Scientist: The target is a ribbon-helix-helix domain protein, the antitoxin component of a toxin-antitoxin system: MITVQEVIEIRKINKILDKIEFCKKNTTKVEIKLFLMSIEQQFILKNSLTEKQMSALEGIYDAIMDYKDALWNDVGEAHLSTWG

The starting binder is an antibody Fv: VH: DVQLQESGPSLVKPSQTLSLTCSVTGDSVTRVKPSWIRKFPGNRLEYMGYVRSDGSTYYNPSLKSRISITRDTSKNQYYLDLNSVTTEDTATYYCANGPSQYWGQGTLVTVSA VL: DIVLTQSPATLSVTPGNSVSLSCRASQSVLFLLHWYQQKSHESPRLLIKFLDQLESGIPSRFSGSGSGTDFTLSINSVETEDFGMYFCQQSFSRPRTFGGGTKLEIK

Modelled complex:
């Protein structure tokens, strides 16, 4: 029987993995993909990210979301070489 | 063309709330991804926080929950509220879009008794 | 927070000469490093985004280079309109942070 605390923990894990997967799918930049693959591997093995790693994941997510929003407005210098 | 313009008081007393408005023209406040940045005397720039297109916010931990950034889509404006100010909050305040490509002209806010 | 250290703090130059401004990050920011210019009485102006991508309308005498933690803004043949403050900014990790700036002034 899965406890309420275990359900909460599974949900947190899935949110982080989903965010990593989203970021991997939404960039063509090899450097970003390699970074995301590295932190994903650590997360799978240790079930945690360091504070620095989490801050970088959120920063990358913000950059991708800025690019996706730019497809519709004034960030129009979203060049193919950055996020694809 | 997107244009951003700050408005609000130039003088605020310690312990009060600093409240600024950014008026957006040329695009929707929901697409611009509003952000606030301030420049202290001595040329130090600080990224204060922003609102994402989905309405969620991020605030710099340095501001310790004193900050609130909100928006009003019907007026095409967004706002900065900074609570419990001290003289150390004296700075020029800028509003900017998400990637900090377009900046308002800046407004100097002095916190003084 | 990622600290960006800019050097020198002040750079005096005669128009026509070329200069390089340094920005050093306390940890890797990959290529997510941007450069801004701020002239007296003006708002910051984006010059270079994502390491080396020149913003539309910025003269080609400006260029960016570097990697990871060590970045350079180069200005070939400085013009009188180039004097002012220059800031680097990283967007790799929250919170986004700026360097302390380099003042470019006439010699």
């Amino acid at each position: 029987m899965i406890t309420v605390q275990e359900v909460i923990e599974i949900r947190k894990i899935n949110k982080i993995l989903d965010k990593i997967e989203f970021c991997k799918k939404n960039t063509t930049k090899v450097e970003i993909k390699l970074f995301l693959m590295s932190i994903e591997q650590q997360f799978i093995l240790k079930n945690s990210l360091t504070e620095k790693q989490m801050s970088a994941l959120e920063g990358i997510y913000d950059a991708i979301m800025d690019y996706k929003d730019a497809l519709w407005n004034d960030v129009g210098e979203a060049h193919l070489s950055t996020w694809g | 063309d997107v244009q951003l313009q700050e408005s609000g008081p130039s003088l605020v007393k310690p312990s009060q709330t600093l409240s600024l408005t950014c008026s957006v023209t040329g695009d929707s406040v929901t697409r611009v991804k509003p952000s606030w940045i301030r420049k202290f005397p001595g040329n130090r720039l600080e990224y204060m926080g922003y609102v994402r297109s989905d309405g969620s916010t991020y605030y710099n931990p340095s501001l310790k929950s004193r900050i609130s950034i909100t928006r009003d889509t019907s007026k095409n404006q967004y706002y900065l509220d900074l609570n419990s100010v001290t003289t150390e909050d004296t700075a020029t305040y800028y509003c900017a879009n998400g990637p900090s490509q377009y900046w308002g002209q800046g407004t100097l806010v002095t916190v003084s008794a | 927070d990622i600290v960006l250290t800019q050097s020198p703090a002040t750079l005096s130059v005669t128009p026509g000469n070329s200069v390089s401004l340094s920005c050093r990050a306390s940890q890797s920011v990959l290529f997510l490093l941007h450069w801004y210019q701020q002239k007296s009485h003006e708002s910051p102006r984006l010059l270079i985004k994502f390491l080396d991508q020149l913003e539309s309308g910025i003269p080609s005498r400006f260029s960016g280079s570097g990697s990871g933690t060590d970045f350079t803004l180069s200005i070939n043949s400085v013009e009188t309109e180039d004097f002012g403050m220059y800031f680097c900014q990283q967007s790799f990790s929250r919170p986004r942070t700026f360097g302390g700036g380099t003042k470019l002034e006439i010699k």

Where do they meet?

Colleague: On a mostly helical surface. H: and L: mark the antibody's heavy and light chains, each numbered sequentially; unprefixed residues are the target's. L:Leu30, L:Phe31 and L:Phe92 cover a hydrophobic patch including Ile32, Phe35 and Ile60. H:Lys33, H:Arg52 and L:Arg96 form salt bridges along an acidic stretch of Glu58, Asp62 and Asp66. All structures and outcomes here come from computation, not experiment.

Scientist: Quick check on H:S53Y/L:R94K: predicted gain, loss, or wash?

Colleague: A large loss, so the start remains the working design. H:Ser53 hydrogen-bonds to Asp69, while L:Arg94 lies against Glu58 and bonds backbone to backbone with Ser55. The variant cannot be placed reliably, leaving the cause unclear.

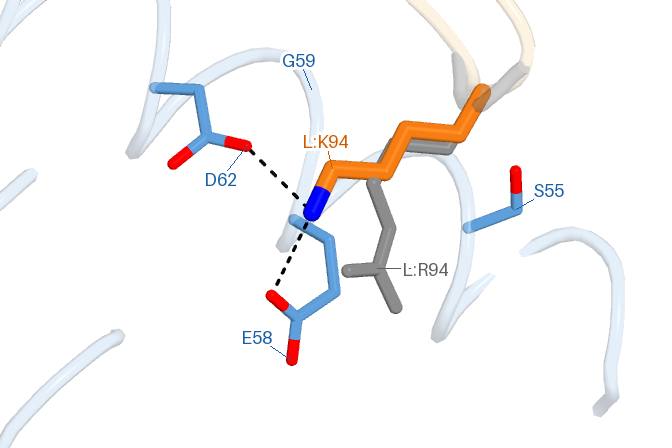
L:R94K near the target's Ser55, Glu58, Gly59 and Asp62, with the old side chain gray, the new orange and target residues blue. Each close-up shows one of several predicted models, with close polar atoms joined by dashes; the text goes by what most predictions agree on, which may be fewer bonds.

Scientist: How does predicted binding shift, if at all, with H:Q101N/L:S91T?

Colleague: It hardly shifts, and neither replacement is kept. H:101 has no lasting target contact either way, and L:91 only grazes Gly59. L:Leu30 adds contact with Glu31, but these conservative changes seem peripheral.

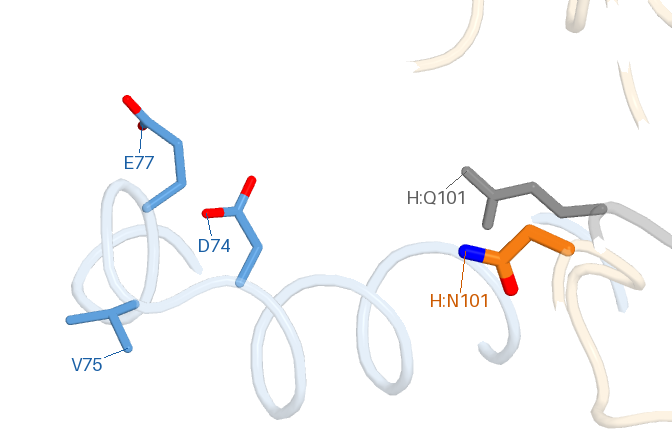
H:Q101N with the target's Asp74, Val75 and Glu77.

Scientist: Is L:L30G/L:S93D likely to make the binder stickier?

Colleague: No, likely far less sticky. L:Leu30 rests on Ile32 and L:Ser93 on Ser55, and the variant has no dependable pose. Glycine removes a hydrophobic side chain and aspartate adds negative charge near an acidic helix; either could hurt.

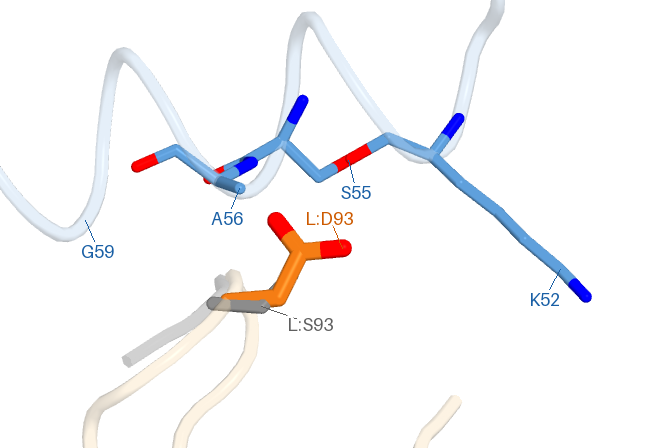
L:S93D laid onto the earlier pose, with the target's Lys52, Ser55, Ala56 and Gly59.

Scientist: Gain, loss, or wash for H:P99N/L:L30F/L:L32Y?

Colleague: A predicted loss. Beforehand, H:Pro99 brushes Asp66, L:Leu30 meets Ile32 and L:Leu32 meets Trp83. Afterward the placement is uncertain, so contacts cannot single out a culprit.

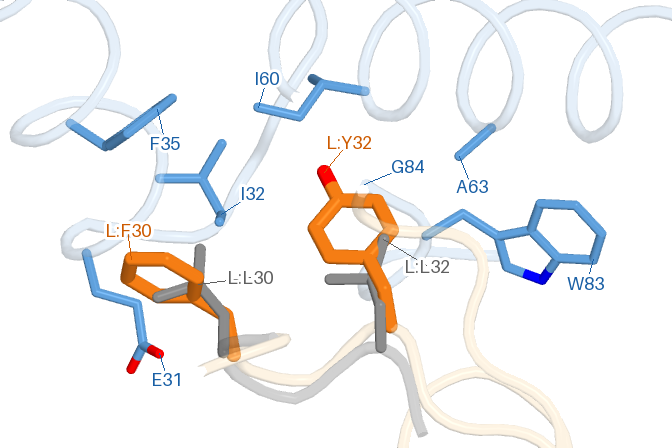
L:L32Y and L:L30F with target residues including Ile32, Phe35, Ala63 and Trp83.

Scientist: Which way does binding move with H:Y50R/L:F50H?

Colleague: Downward, in the prediction, with no trustworthy pose. H:Tyr50 both touches and hydrogen-bonds to Asp62, and L:Phe50 lies against Trp83. Arginine might seem suited to an acidic site, but perhaps cannot reproduce the ring's fit.

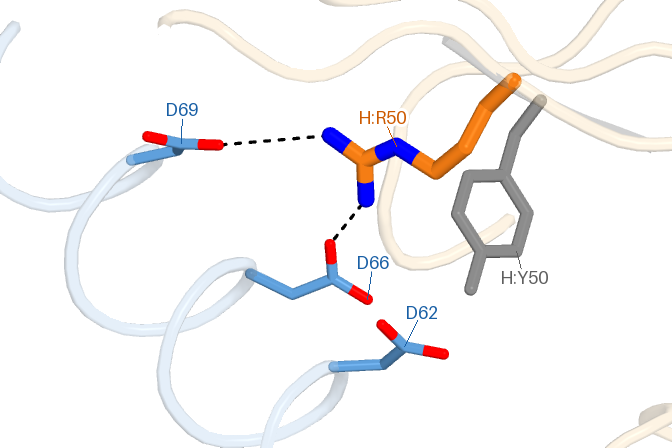
H:Y50R with the target's Asp62, Asp66 and Asp69.

Scientist: Should H:S53Y/L:L30F/L:L32Y make it stickier?

Colleague: Yes, likely stickier, and it becomes the working design. The pose shifts. L:Phe30 reaches Glu31 and Phe35 as well as Ile32, while L:Tyr32 trades Trp83 for Ile32 and Ala63, plausibly covering the hydrophobic patch better. H:53 loses its Asp69 bond without a steady substitute, and H:Lys33 gains a bridge to Asp62. The same light-chain pair loses alongside H:P99N, so the accompanying replacement matters.

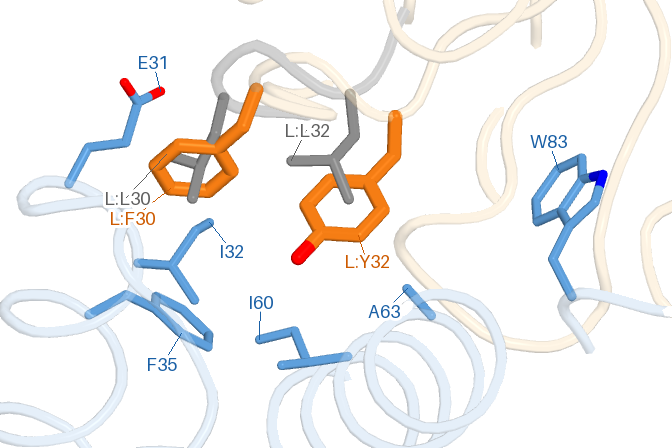
L:L30F and L:L32Y with target residues including Glu31, Ile32, Phe35 and Ala63.

Scientist: Is L:F31L/L:F92I a gain, loss, or wash?

Colleague: A large predicted loss, without a reliable pose. L:Phe31 contacts Lys29, Glu31 and Ile32; L:Phe92 spans Phe35, Ala56 and Ile60. Both replacements remain hydrophobic, which suggests that size or shape matters at one position at least.

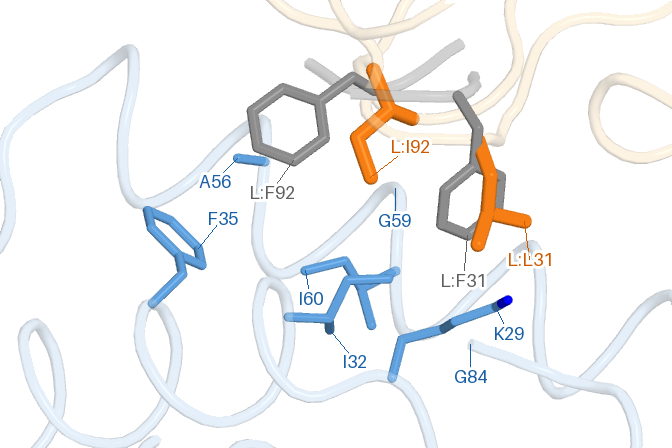
L:F92I and L:F31L with target residues including Lys29, Ile32, Phe35 and Ile60.

Scientist: Can you tell me how binding shifts with L:F31D/L:S93A?

Colleague: It is predicted to shift upward, and both carry forward. L:Asp31 gives up the ring's contacts and only grazes Lys29, though their charges are complementary. L:Ala93 lightly touches Ser55, Ala56 and Gly59. As the pose moves, H:Lys33 loses Asp62 and H:Arg52 loses Tyr61, so contacts don't readily explain the gain. The L:31 ring does appear dispensable.

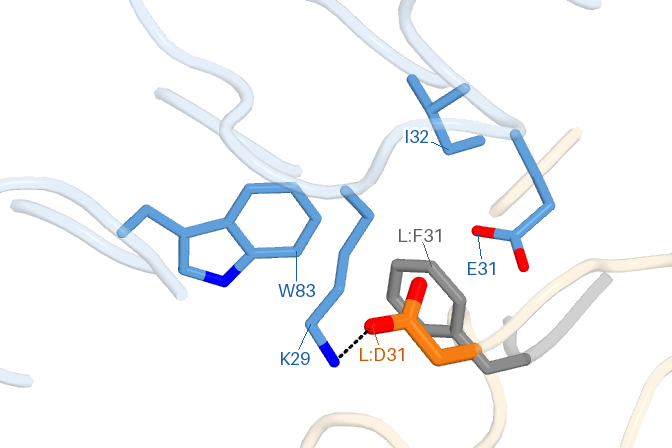
L:F31D with the target's Lys29, Glu31, Ile32 and Trp83.

Scientist: Is H:T30R/L:S91I likely to tighten the grip?

Colleague: Yes, likely tighter, giving a new working design. H:Thr30 has no steady partner, whereas the longer, positive arginine bridges to Asp74. L:91 still only brushes Gly59 and Ala63. In the shifted pose, H:Arg52 regains Tyr61, L:Tyr32 reaches Lys29, and L:Arg94 takes over the Glu58 bridge from H:Arg52. The Asp74 bridge may help, but neither replacement is tested alone.

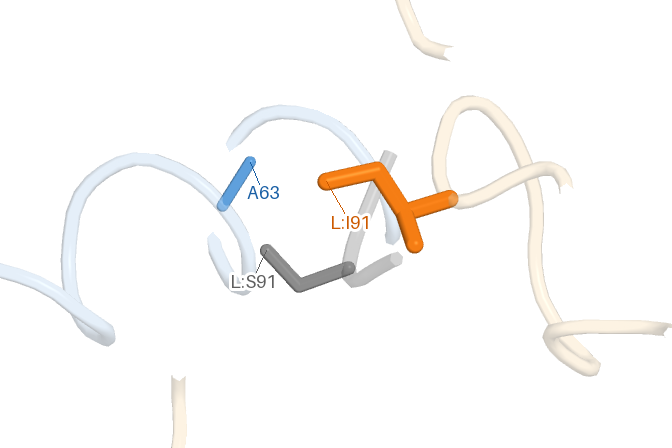
L:S91I with the target's Ala63.

Scientist: Quick check on H:P99L/L:Y32F/L:F92Y: gain, loss, or wash?

Colleague: A large predicted loss, with no settled pose. H:Pro99 sits against Asp66 and Tyr67, L:Tyr32 against Lys29, Ile32, Ile60 and Ala63, and L:Phe92 within the hydrophobic patch. Burying a new hydroxyl there could be costly, as could removing the L:32 hydroxyl or the proline's rigidity.

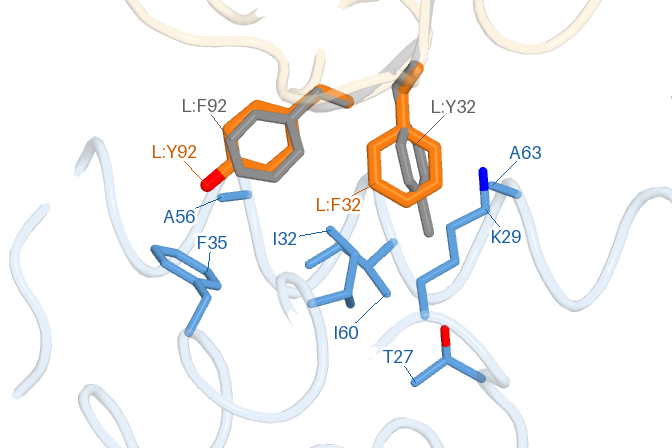
L:F92Y and L:Y32F laid onto the earlier pose, with target residues including Ile32, Phe35, Ile60 and Ala63.

Scientist: Does binding shift with H:P34L/H:S100L?

Colleague: Not appreciably in the prediction, so neither is kept. Neither position holds a target contact before or after. The pose moves: H:Lys33 gains Asp69 and the Asp62 backbone, while H:Arg52 loses Tyr61 and its Asp62 bridge. Those changes may cancel.

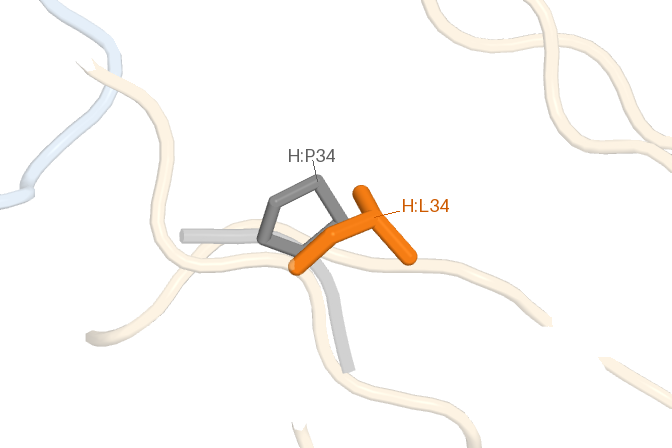
H:P34L, with the old binder laid onto the new pose and no target residue close enough to draw.

Scientist: Would H:V32I/H:P99N be stickier?

Colleague: No, likely less sticky. H:32 stays clear of the target, and H:Asn99 keeps Tyr67 but loses Asp66, although H:Lys33 gains a bond to the Asp62 backbone. Every variant replacing H:Pro99 fares worse, hinting that it shapes the loop, but it never changes alone.

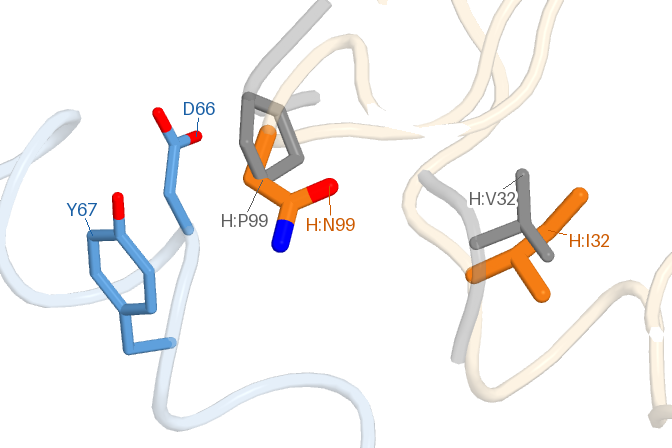
H:P99N and H:V32I with the target's Asp66 and Tyr67.

Scientist: Gain, loss, or wash with H:Y53V/L:Y32D?

Colleague: A large predicted loss. In the working design, H:Tyr53 now lies against Met65 and Asn73; valine keeps neither. L:Asp32 bridges to Lys29 but abandons Ile32, Ile60 and Ala63. A salt bridge apparently cannot repay the packing of two rings.

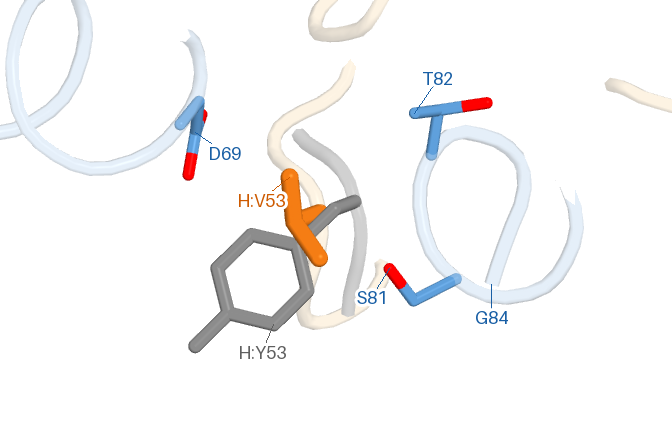
H:Y53V, with the old binder laid onto the new pose, and the target's Asp69, Ser81, Thr82 and Gly84.

Scientist: How does binding respond to L:Y32H/L:R96L?

Colleague: It is predicted to fall. The smaller L:His32 retains only Ile32, and neutral L:Leu96 loses the Asp66 bridge. The pose shifts, breaking L:Arg94's bridges to Glu58 and Asp62 and bringing H:Arg52 near the like-charged Lys19. New bridges from H:Arg30 to Glu77 and H:Arg52 to Glu58 seemingly don't compensate.

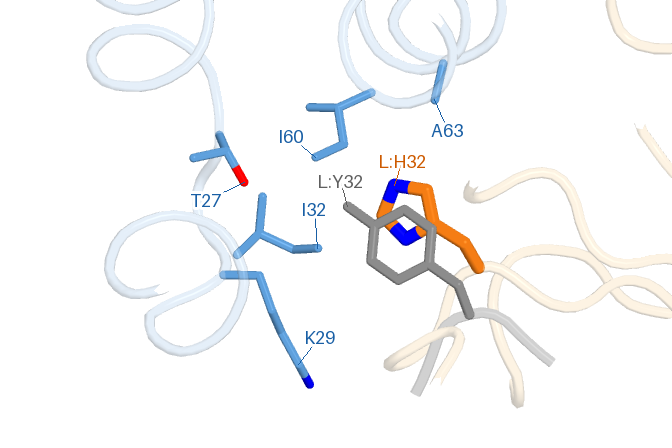
L:Y32H with the target's Thr27, Lys29, Ile32, Ile60 and Ala63.

Scientist: Is L:R94W/L:R96H likely to add stickiness?

Colleague: No, likely far less sticky, with no credible pose. These arginines pair with Glu58, Asp62 and Asp66. Tryptophan and mostly neutral histidine would leave that stretch short of positive partners.

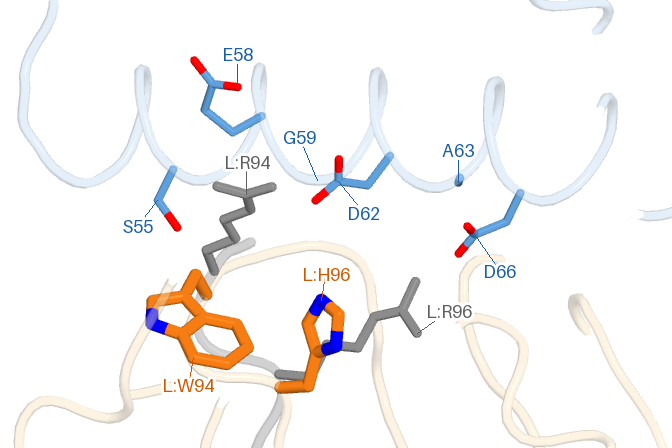
L:R94W and L:R96H with target residues including Glu58, Asp62 and Asp66.

Scientist: And L:K49Y/L:R96I: gain, loss, or wash?

Colleague: A large predicted loss, and the placement is unresolved. Framework residue L:Lys49 only skims Tyr67, while L:Arg96 bridges to Asp66. Every variant removing that arginine loses, suggesting its charge matters, though another replacement always accompanies it.

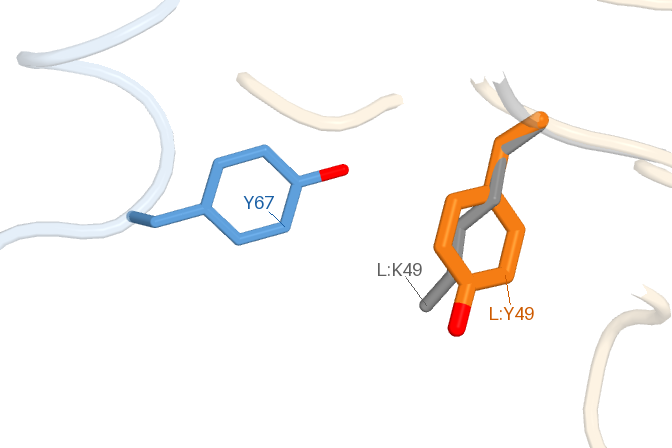
L:K49Y laid onto the earlier pose, with the target's Tyr67.

Scientist: Which design is best overall?

Colleague: The one carrying H:T30R/H:S53Y/L:L30F/L:F31D/L:L32Y/L:S91I/L:S93A, predicted to bind far better than the start, with a confidently modelled interface: VH: DVQLQESGPSLVKPSQTLSLTCSVTGDSVRRVKPSWIRKFPGNRLEYMGYVRYDGSTYYNPSLKSRISITRDTSKNQYYLDLNSVTTEDTATYYCANGPSQYWGQGTLVTVSA VL: DIVLTQSPATLSVTPGNSVSLSCRASQSVFDYLHWYQQKSHESPRLLIKFLDQLESGIPSRFSGSGSGTDFTLSINSVETEDFGMYFCQQIFARPRTFGGGTKLEIK

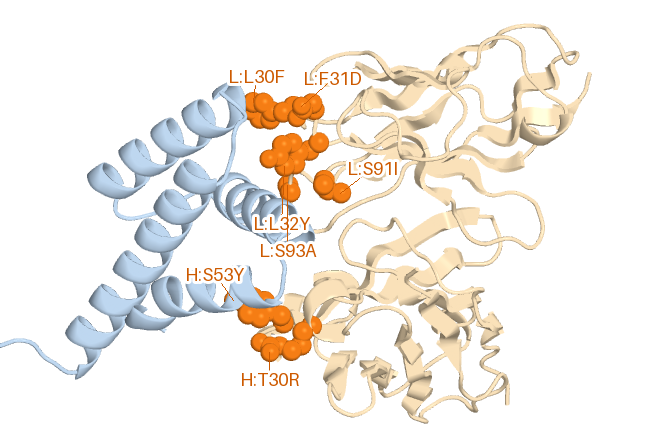
The whole final complex, target pale blue and binder pale orange, with side chains differing from the start as orange spheres.

Scientist: So what does this target want?

Colleague: The predictions favor aromatic cover for the hydrophobic patch: L:Phe30, L:Tyr32 and L:Phe92 over Ile32, Phe35, Ile60 and Ala63. They favor positive partners for the acids: L:Arg94 at Glu58 and Asp62, H:Arg52 at Asp62, L:Arg96 at Asp66 and H:Arg30 at Asp74. Around these, H:Tyr50 bonds to Asp62, H:Tyr53 covers Met65, H:Pro99 meets Tyr67, small L:Ala93 fits beside Ser55 and Ala56, and L:Asp31 bridges to Lys29 in the final model.

They argue against shrinking those rings, neutralizing the light-chain arginines or replacing H:Pro99. Since the replacements come in groups, the evidence for each combination is firmer than for any single position.